Reshaping a nanobody against a DUF7417 protein

The target is a small protein containing DUF7417, a domain of unknown function. The site in question is mostly helical, with a little loop, and mixes aromatic and aliphatic side chains with charged ones.

Target sequence: MTDSIEADEAPPKRHMTTLEACLICEGEKEADEATVLEAWAYLIRTGVVWSLQGFYGRTAADLIEGGTISRDGKVLV

The binder was a nanobody of 113 residues, numbered here straight along the chain rather than by an antibody scheme.

Starting sequence: DVQLQASGGGSVQAGGSLRLSCVASQNISDFDSVGWYRQVPGSQRERVALIIKTAKIYAGSVEGRFTISRDNAKNSIYLQMNNLKPEDSAVYYCRALGEPEYWGQGTQVTVSS

Backbone model:
């Protein structure tokens, strides 16, 4: 872990962060369906989704098995 | 032990509407997510609509026509289906995704042209 988690590694504001993705996936930050799917795709692509609470892993597996998001984190439909 | 009881299926002409209901025997607020799936005989079960926390996600084939909702106070999950097409004919199953996960018994929807 770095000394500066959010601020040091924060990309330009057009890039999604892990914190932002989690807030969107949990419904804490309002987003349209496409952005919700991209947040899930981001967590899958980075692999972080499997390290979080069981909710994340179960939901990610369902989205992958259902063909909504690929195993490498690309939104398919 | 949680049981989900699906109802509201039936026969309707194309362009019509149906509202599916799914009542849980226990408090559904304990579940991460709830959803509706459908299956035509000989095919794999497909996701129709899912509520993940507060976010709603729809299969592209039903977007704009179907609306999923949940009412935790009534332990119920709903699917409002408008502008129905023959392609929507299937057995519809409600699901509560949690630990453990549970499925309803299914309710048949038949849409005739």
């Amino acid at each position: 872990m770095t000394d500066s988690i959010e601020a040091d590694e924060a990309p330009p504001k057009r890039h999604m962060t892990t914190l932002e993705a989690c807030l969107i996936c949990e419904g804490e930050k309002e987003a349209d369906e496409a952005t919700v799917l991209e947040a899930w795709a981001y967590l899958i692509r980075t692999g972080v989704v499997w390290s979080l609470q069981g909710f994340y892993g179960r939901t990610a597996a369902d989205l992958i098995e259902g063909g909504t998001i690929s195993r490498d984190g690309k939104v398919l439909v | 032990d949680v049981q989900l009881q699906a109802s509201g299926g039936g026969s309707v002409q194309a362009g019509g509407s149906l509202r599916l209901s799914c009542v849980a025997s226990q408090n559904i607020s304990d579940f991460d997510s709830v959803g509706w799936y459908r299956q035509v005989p000989g095919s794999q079960r497909e996701r129709v609509a899912l509520i993940i926390k507060t976010a709603k996600i729809y299969a592209g084939s039903v977007e704009g026509r179907f609306t999923i909702s949940r009412d935790n106070a009534k332990n119920s999950i709903y699917l409002q289906m408008n502008n129905l097409k023959p392609e929507d004919s299937a057995v519809y199953y409600c699901r509560a995704l949690g630990e453990p996960e549970y499925w309803g018994q299914g309710t048949q929807v038949t849409v005739s042209s």

Nothing was tested at the bench, and every structure and binding effect here was computed. In each round, a script mutated the best design so far, called the parent sequence, and the variant was compared with it.

1. Lys53Asn changed a binder CDR2 residue that lay against the target's Glu26 and Phe55. The predicted effect on binding was a reduction, and the parent sequence stayed. The variant could not be placed reliably, perhaps because asparagine lacks lysine's reach and its positive charge near Glu26.

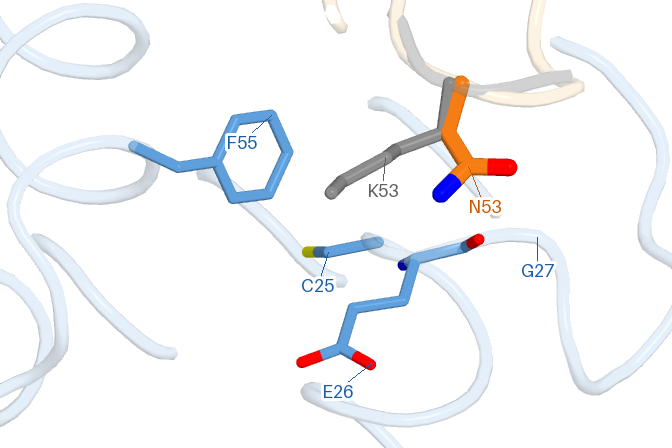
Lys53Asn overlaid on the parent's pose near Glu26 and Phe55, with the old side chain gray, the new one orange and target residues blue. In every panel, a dashed line is a polar contact in that particular model; the text follows the consensus of the predictions, so the two can differ.

2. Asp32Ser shortened a CDR1 side chain that rested on the target's Phe55. With it installed, the nanobody was predicted to be an inferior binder. No dependable pose emerged, so any role for the lost bulk or charge was conjecture.

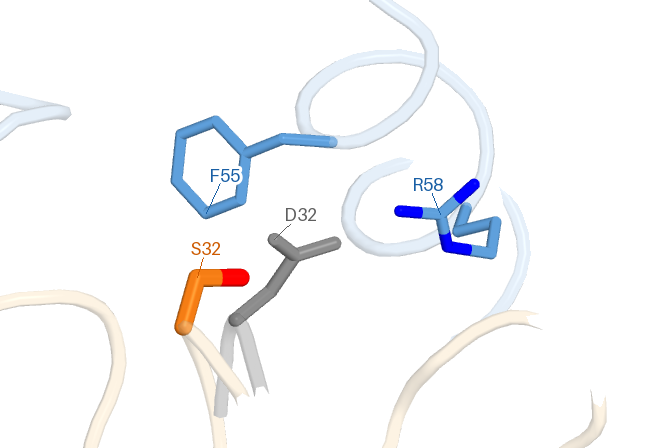
Asp32Ser overlaid on the parent's pose, beside target Phe55 and Arg58.

3. Lys53Asn returned alongside Arg95Tyr, which replaced the CDR3 arginine salt-bridged to the target's Asp62. The pair produced much weaker predicted binding, with no settled pose. Since Lys53Asn alone had cost less, losing the salt bridge probably added to the damage.

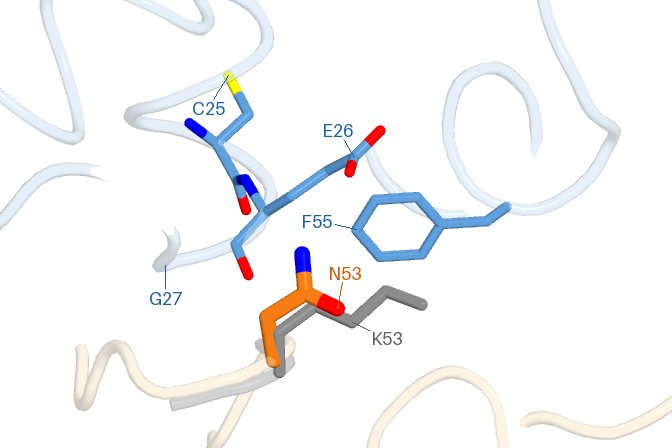
Lys53Asn overlaid on the parent's pose, near target Glu26 and Phe55.

4. Asp32Val altered the contact with the target's Phe55, while Lys56Thr changed a CDR2 residue that grazed the target's Glu33. Together they were predicted to be detrimental to binding. The docking was uncertain, and neither mutation could be singled out.

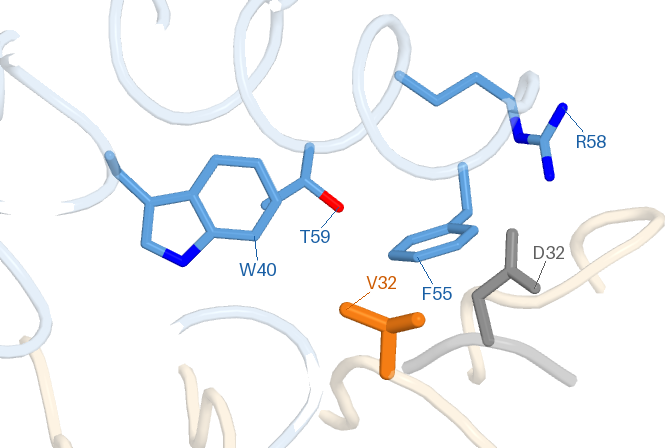
Asp32Val with target Trp40, Phe55, Arg58 and Thr59.

5. Ile52Met changed a CDR2 residue nestled against the target's Trp40, Phe55 and Thr59, and Pro100Gly changed a CDR3 residue with no lasting target contact. Predicted affinity turned out higher, and this became the parent sequence. Met52 lay against Trp40 and Leu63, while Gly100 stayed off the target. Around the target's Asp62, the binder gained a salt bridge from Arg47 and packing from Leu97, but lost a hydrogen bond from Tyr37. Either new packing or a more flexible CDR3 could have been responsible.

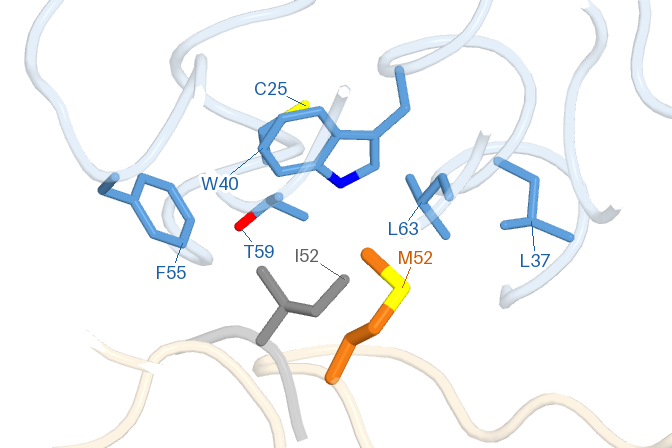
Ile52Met among target Trp40, Phe55, Thr59 and Leu63.

6. Ser33Gly removed a CDR1 side chain that brushed the target's Asp62, and Leu97Ile reshaped a CDR3 side chain resting on that same aspartate. In the model, the combination badly impaired binding. No reliable pose was found. Glycine may have loosened CDR1, or isoleucine's branch may have fitted poorly.

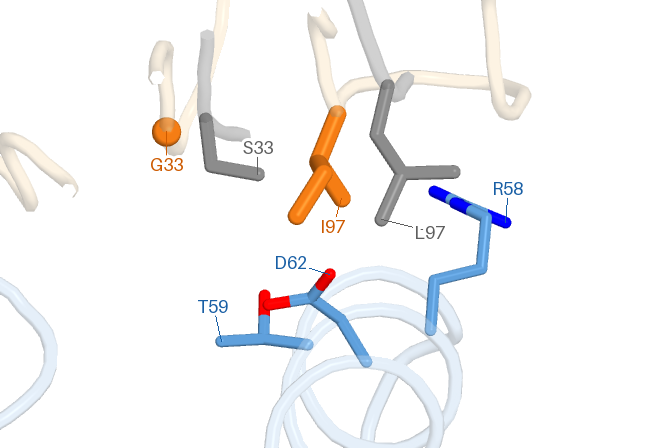
Leu97Ile and Ser33Gly near target Arg58, Thr59 and Asp62.

7. Lys56Ala trimmed a residue whose backbone now hydrogen-bonded to the target's Glu33. Judged against the parent sequence, the computed effect was a reduction in binding. Alanine kept the backbone bond, so the contacts did not explain the drop, though losing a positive charge near a glutamate may have mattered.

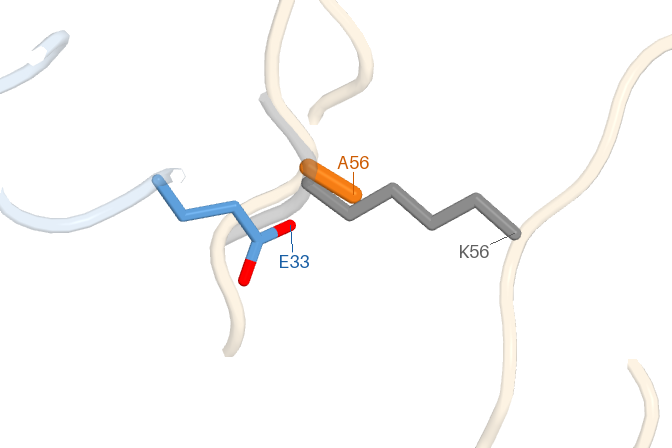
Lys56Ala beside target Glu33.

8. Ser33Arg put a long, positive side chain where serine had only skimmed the target's Asp62. The result was expected to be a far poorer binder, and it had no convincing pose. Despite the complementary charges, there may have been no room, and the binder's Arg47 and Arg95 already engaged that aspartate.

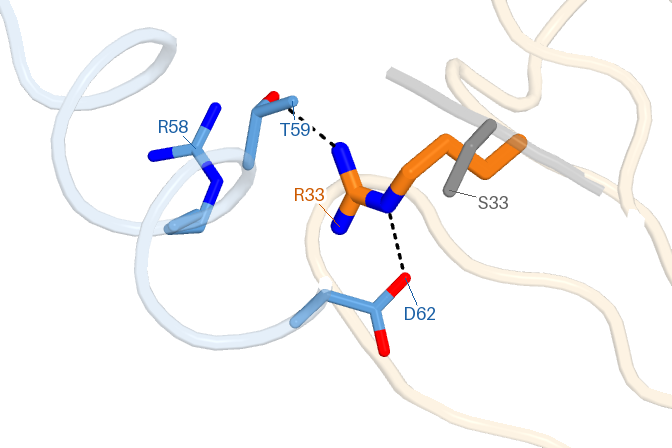
Ser33Arg near target Arg58, Thr59 and Asp62.

9. Leu97Tyr introduced an aromatic ring where leucine had leaned on the target's Asp62. It produced tighter predicted binding and was carried forward. Tyr97 lay against both Arg58 and Asp62 of the target and hydrogen-bonded to the Arg58 backbone. Tyrosine plausibly suited this polar stretch of helix because it offers both a flat packing surface and a hydroxyl.

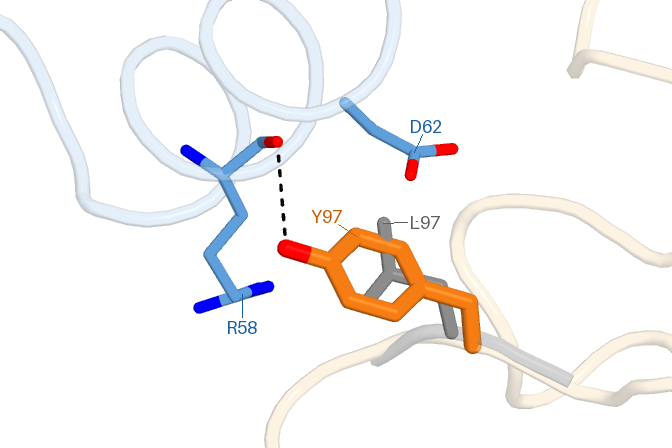
Leu97Tyr with target Arg58 and Asp62.

10. Arg95Lys kept the positive charge of the residue salt-bridged to the target's Asp62. It was predicted to be highly detrimental, leaving no trustworthy pose. Charge alone was apparently not enough: arginine reaches farther, and its flat guanidinium group can meet both oxygens of a carboxylate.

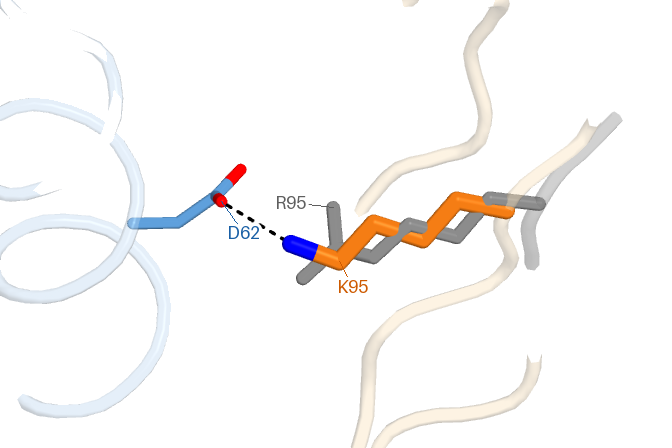
Arg95Lys beside target Asp62.

11. Ser33Tyr placed a large, neutral ring at the serine on the fringe of the target's Asp62. Computed affinity came out far lower, and the binding mode was unresolved. With arginine also faring badly, crowding seemed likely, although the earlier glycine variant offered no evidence that smaller was better.

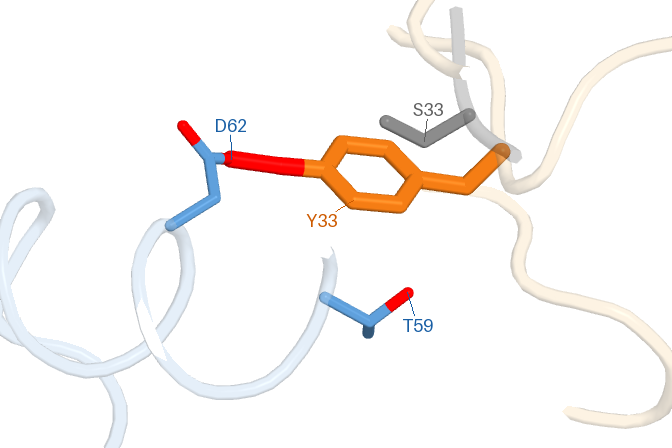
Ser33Tyr near target Thr59 and Asp62.

12. Leu50Tyr enlarged a CDR2 residue in light contact with the target's Asp62 and Leu63, and Lys56Ile changed the residue backbone-bonded to its Glu33. The pair impaired modelled binding. Tyr50 packed against Asp62 and hydrogen-bonded to it, and Ile56 kept the backbone bond, but the binder's Tyr97 lost its bond to Arg58. The new ring may have disturbed its neighbors, or the lysine may have been missed.

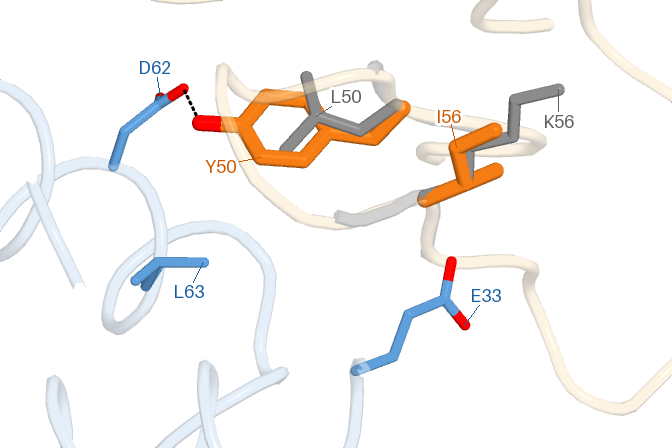
Leu50Tyr and Lys56Ile with target Glu33, Asp62 and Leu63.

13. Asp32Asn neutralized a residue that by now formed a salt bridge with the target's Arg58 as well as touching Phe55. The predicted effect was a large reduction in binding, with no clear pose. Asparagine is nearly the same shape as aspartate, which pointed to the negative charge as the important feature.

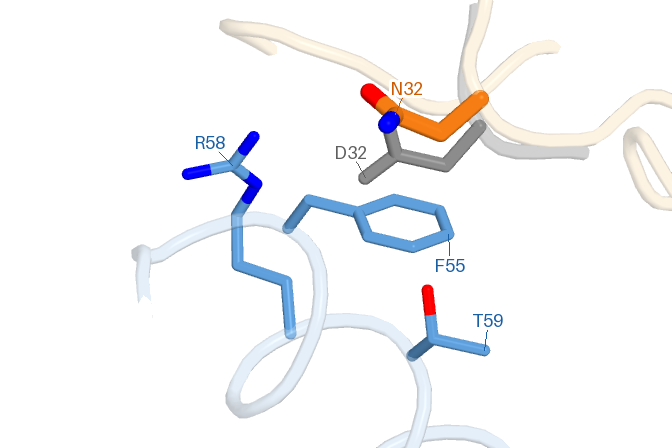
Asp32Asn with target Phe55, Arg58 and Thr59.

14. Met52Ile restored the original residue where methionine had touched the target's Trp40 and Leu63. With it installed, the nanobody was predicted to be a superior binder, and it became the parent sequence. Ile52 met Phe55, Thr59 and Leu63, its stiffer, branched shape perhaps fitting the patch more snugly.

CDR2 also shifted its grip. The backbone bond to the target's Glu33 passed from Lys56 to Tyr58, Ile57 replaced Ala55 against that glutamate, and Thr54 left the target's Val36. In the framework, Arg47 regained a hydrogen bond to the target's Thr68. In hindsight, the gain in round 5 may have come from Pro100Gly, though it was never tried alone.

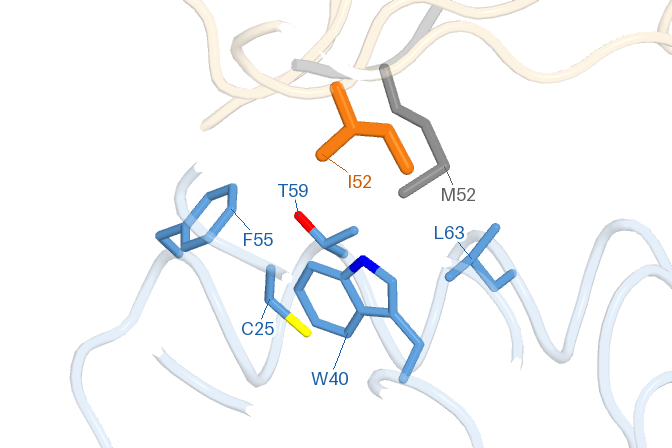
Met52Ile among target Trp40, Phe55, Thr59 and Leu63.

15. Tyr97Asp swapped an acid for the ring that covered the target's Arg58 and Asp62 and bonded to the Arg58 backbone. It produced far weaker predicted binding, and the variant could not be positioned with confidence. Aspartate probably gave up the packing while bringing a like charge close to Asp62.

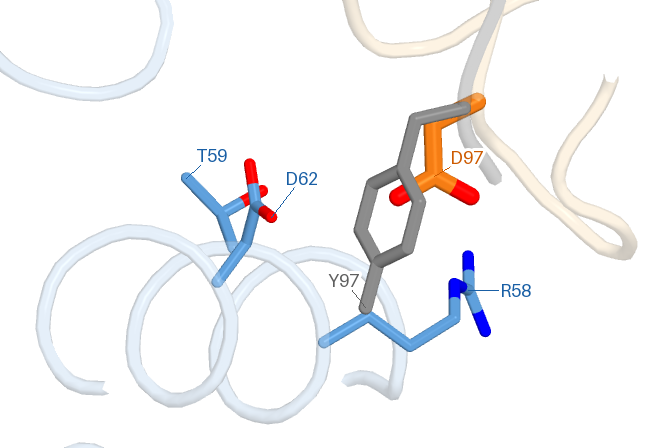
Tyr97Asp overlaid on the parent's pose, near target Arg58 and Asp62.

16. Thr54Ser changed a CDR2 residue that grazed the target's Gly27, and Tyr58Pro changed the one backbone-bonded to its Glu33. The pair was predicted to be detrimental. Ser54 kept the faint contact, but Pro58 merely rested on Glu33, and the binder's Ile57 and Glu63 drew away from that residue. Proline has no backbone NH to donate, a plausible cause, though it was not tested separately.

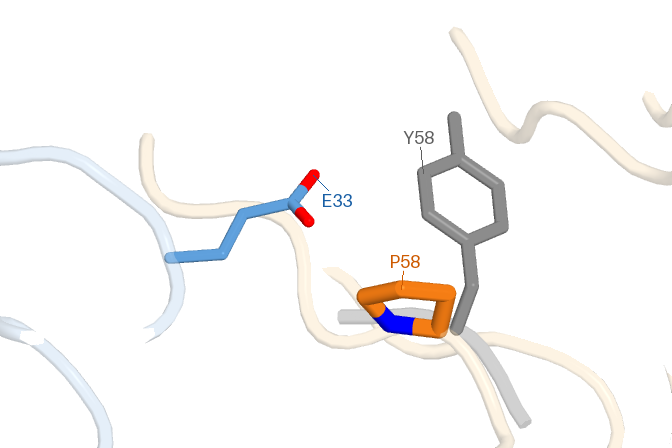
Tyr58Pro beside target Glu33.

17. Tyr97Trp enlarged the ring over the target's Arg58 and Asp62, while Gly98Tyr added a ring where glycine had just reached Arg58. Predicted affinity turned out much lower. Trp97 kept the bond to the Arg58 backbone and spread onto the target's Ala61 and Glu65, and Tyr98 lay against Arg58. These broader contacts did not explain the loss; possibly the loop needed glycine's flexibility.

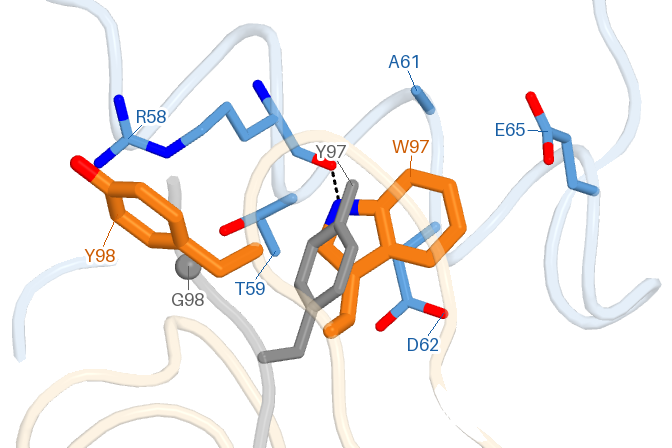
Tyr97Trp and Gly98Tyr with target Arg58, Ala61, Asp62 and Glu65.

18. Asp32Gln removed the acid that touched the target's Phe55 and paired with its Arg58, and Gly98Asp added an acid at the glycine skirting Arg58. In the model, they severely impaired binding. The nanobody adopted a different pose, in which neither new residue held a stable contact. The relocated charge apparently could not stand in for the original salt bridge, though losing glycine may also have hurt.

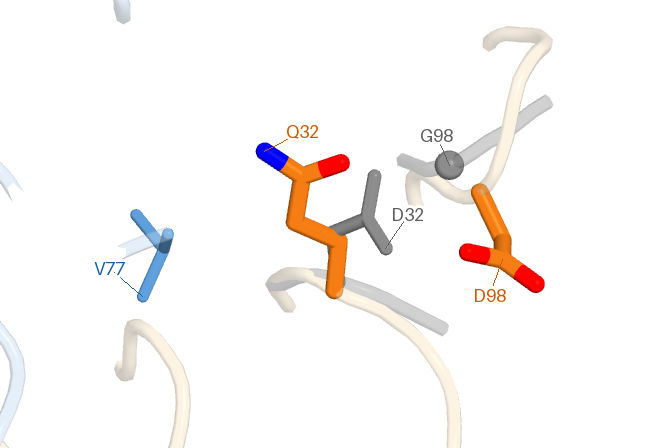
Asp32Gln and Gly98Asp, with the old binder overlaid on the new pose and target Val77 drawn.

19. Lys56Ala came back, with the lysine now only brushing the target's Glu33, alongside Tyr58Asp at the residue backbone-bonded to that glutamate. The predicted effect was an improvement, and both mutations were kept. Ala56 remained peripheral, Asp58 retained the backbone bond despite its like charge, and the binder's Ala59 added another to Glu33. The binder's Glu63 moved away from Glu33, while Tyr97 lost its bond to the Arg58 backbone. Better backbone placement may have outweighed the repulsion. Lys56Ala alone had been unfavorable, but in a different parent sequence, so the credit could not be divided.

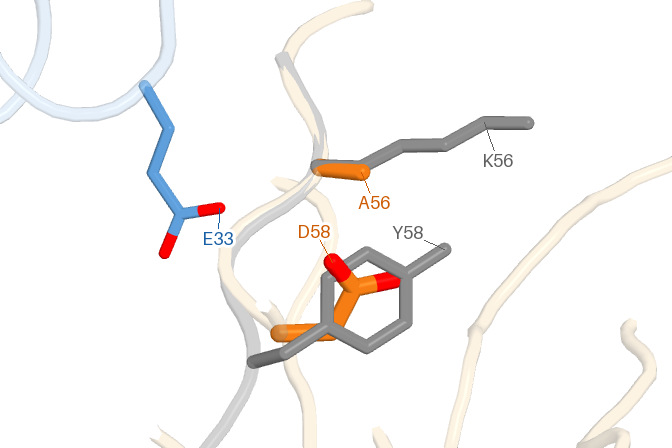
Tyr58Asp and Lys56Ala beside target Glu33.

That last variant was the best overall. It carried Lys56Ala, Tyr58Asp, Leu97Tyr and Pro100Gly, had a confidently modelled interface, and was predicted to bind far better than the starting nanobody.

Final sequence: DVQLQASGGGSVQAGGSLRLSCVASQNISDFDSVGWYRQVPGSQRERVALIIKTAAIDAGSVEGRFTISRDNAKNSIYLQMNNLKPEDSAVYYCRAYGEGEYWGQGTQVTVSS

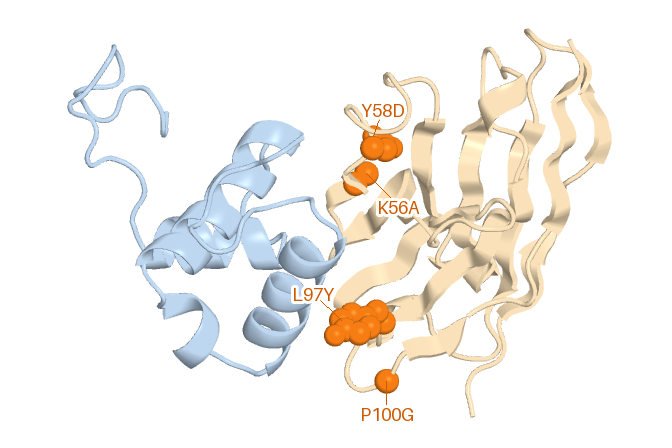
The final complex, with the target pale blue, the binder pale orange and side chains that differ from the start as orange spheres.

The predictions favored precise charge pairing along the target helix bearing Arg58 and Asp62. The binder did best with aspartate at 32 facing Arg58 and arginine at 95 facing Asp62, supported by Arg47. Tyrosine at 97 covered both target residues, beside a glycine at 98 that ended up backbone-bonded to Arg58.

For the target's patch of Trp40, Phe55, Thr59 and Leu63, the preferred side chain was a compact, hydrophobic isoleucine at binder position 52. Lys53 reached across the target's Glu26 and Phe55, while Ala55 and Ile57 covered its Val36 and Leu37. The target's Glu33 was held by backbone hydrogen bonds from binder positions 58 and 59.

The predictions argued against neutralizing the binder's Asp32, shortening Lys53, replacing Arg95 even with lysine, or putting bulk at 33 or an acid at 97. Proline at 58, tyrosine at 50 and substitutions for Gly98 also looked unpromising, although each appeared only alongside another mutation.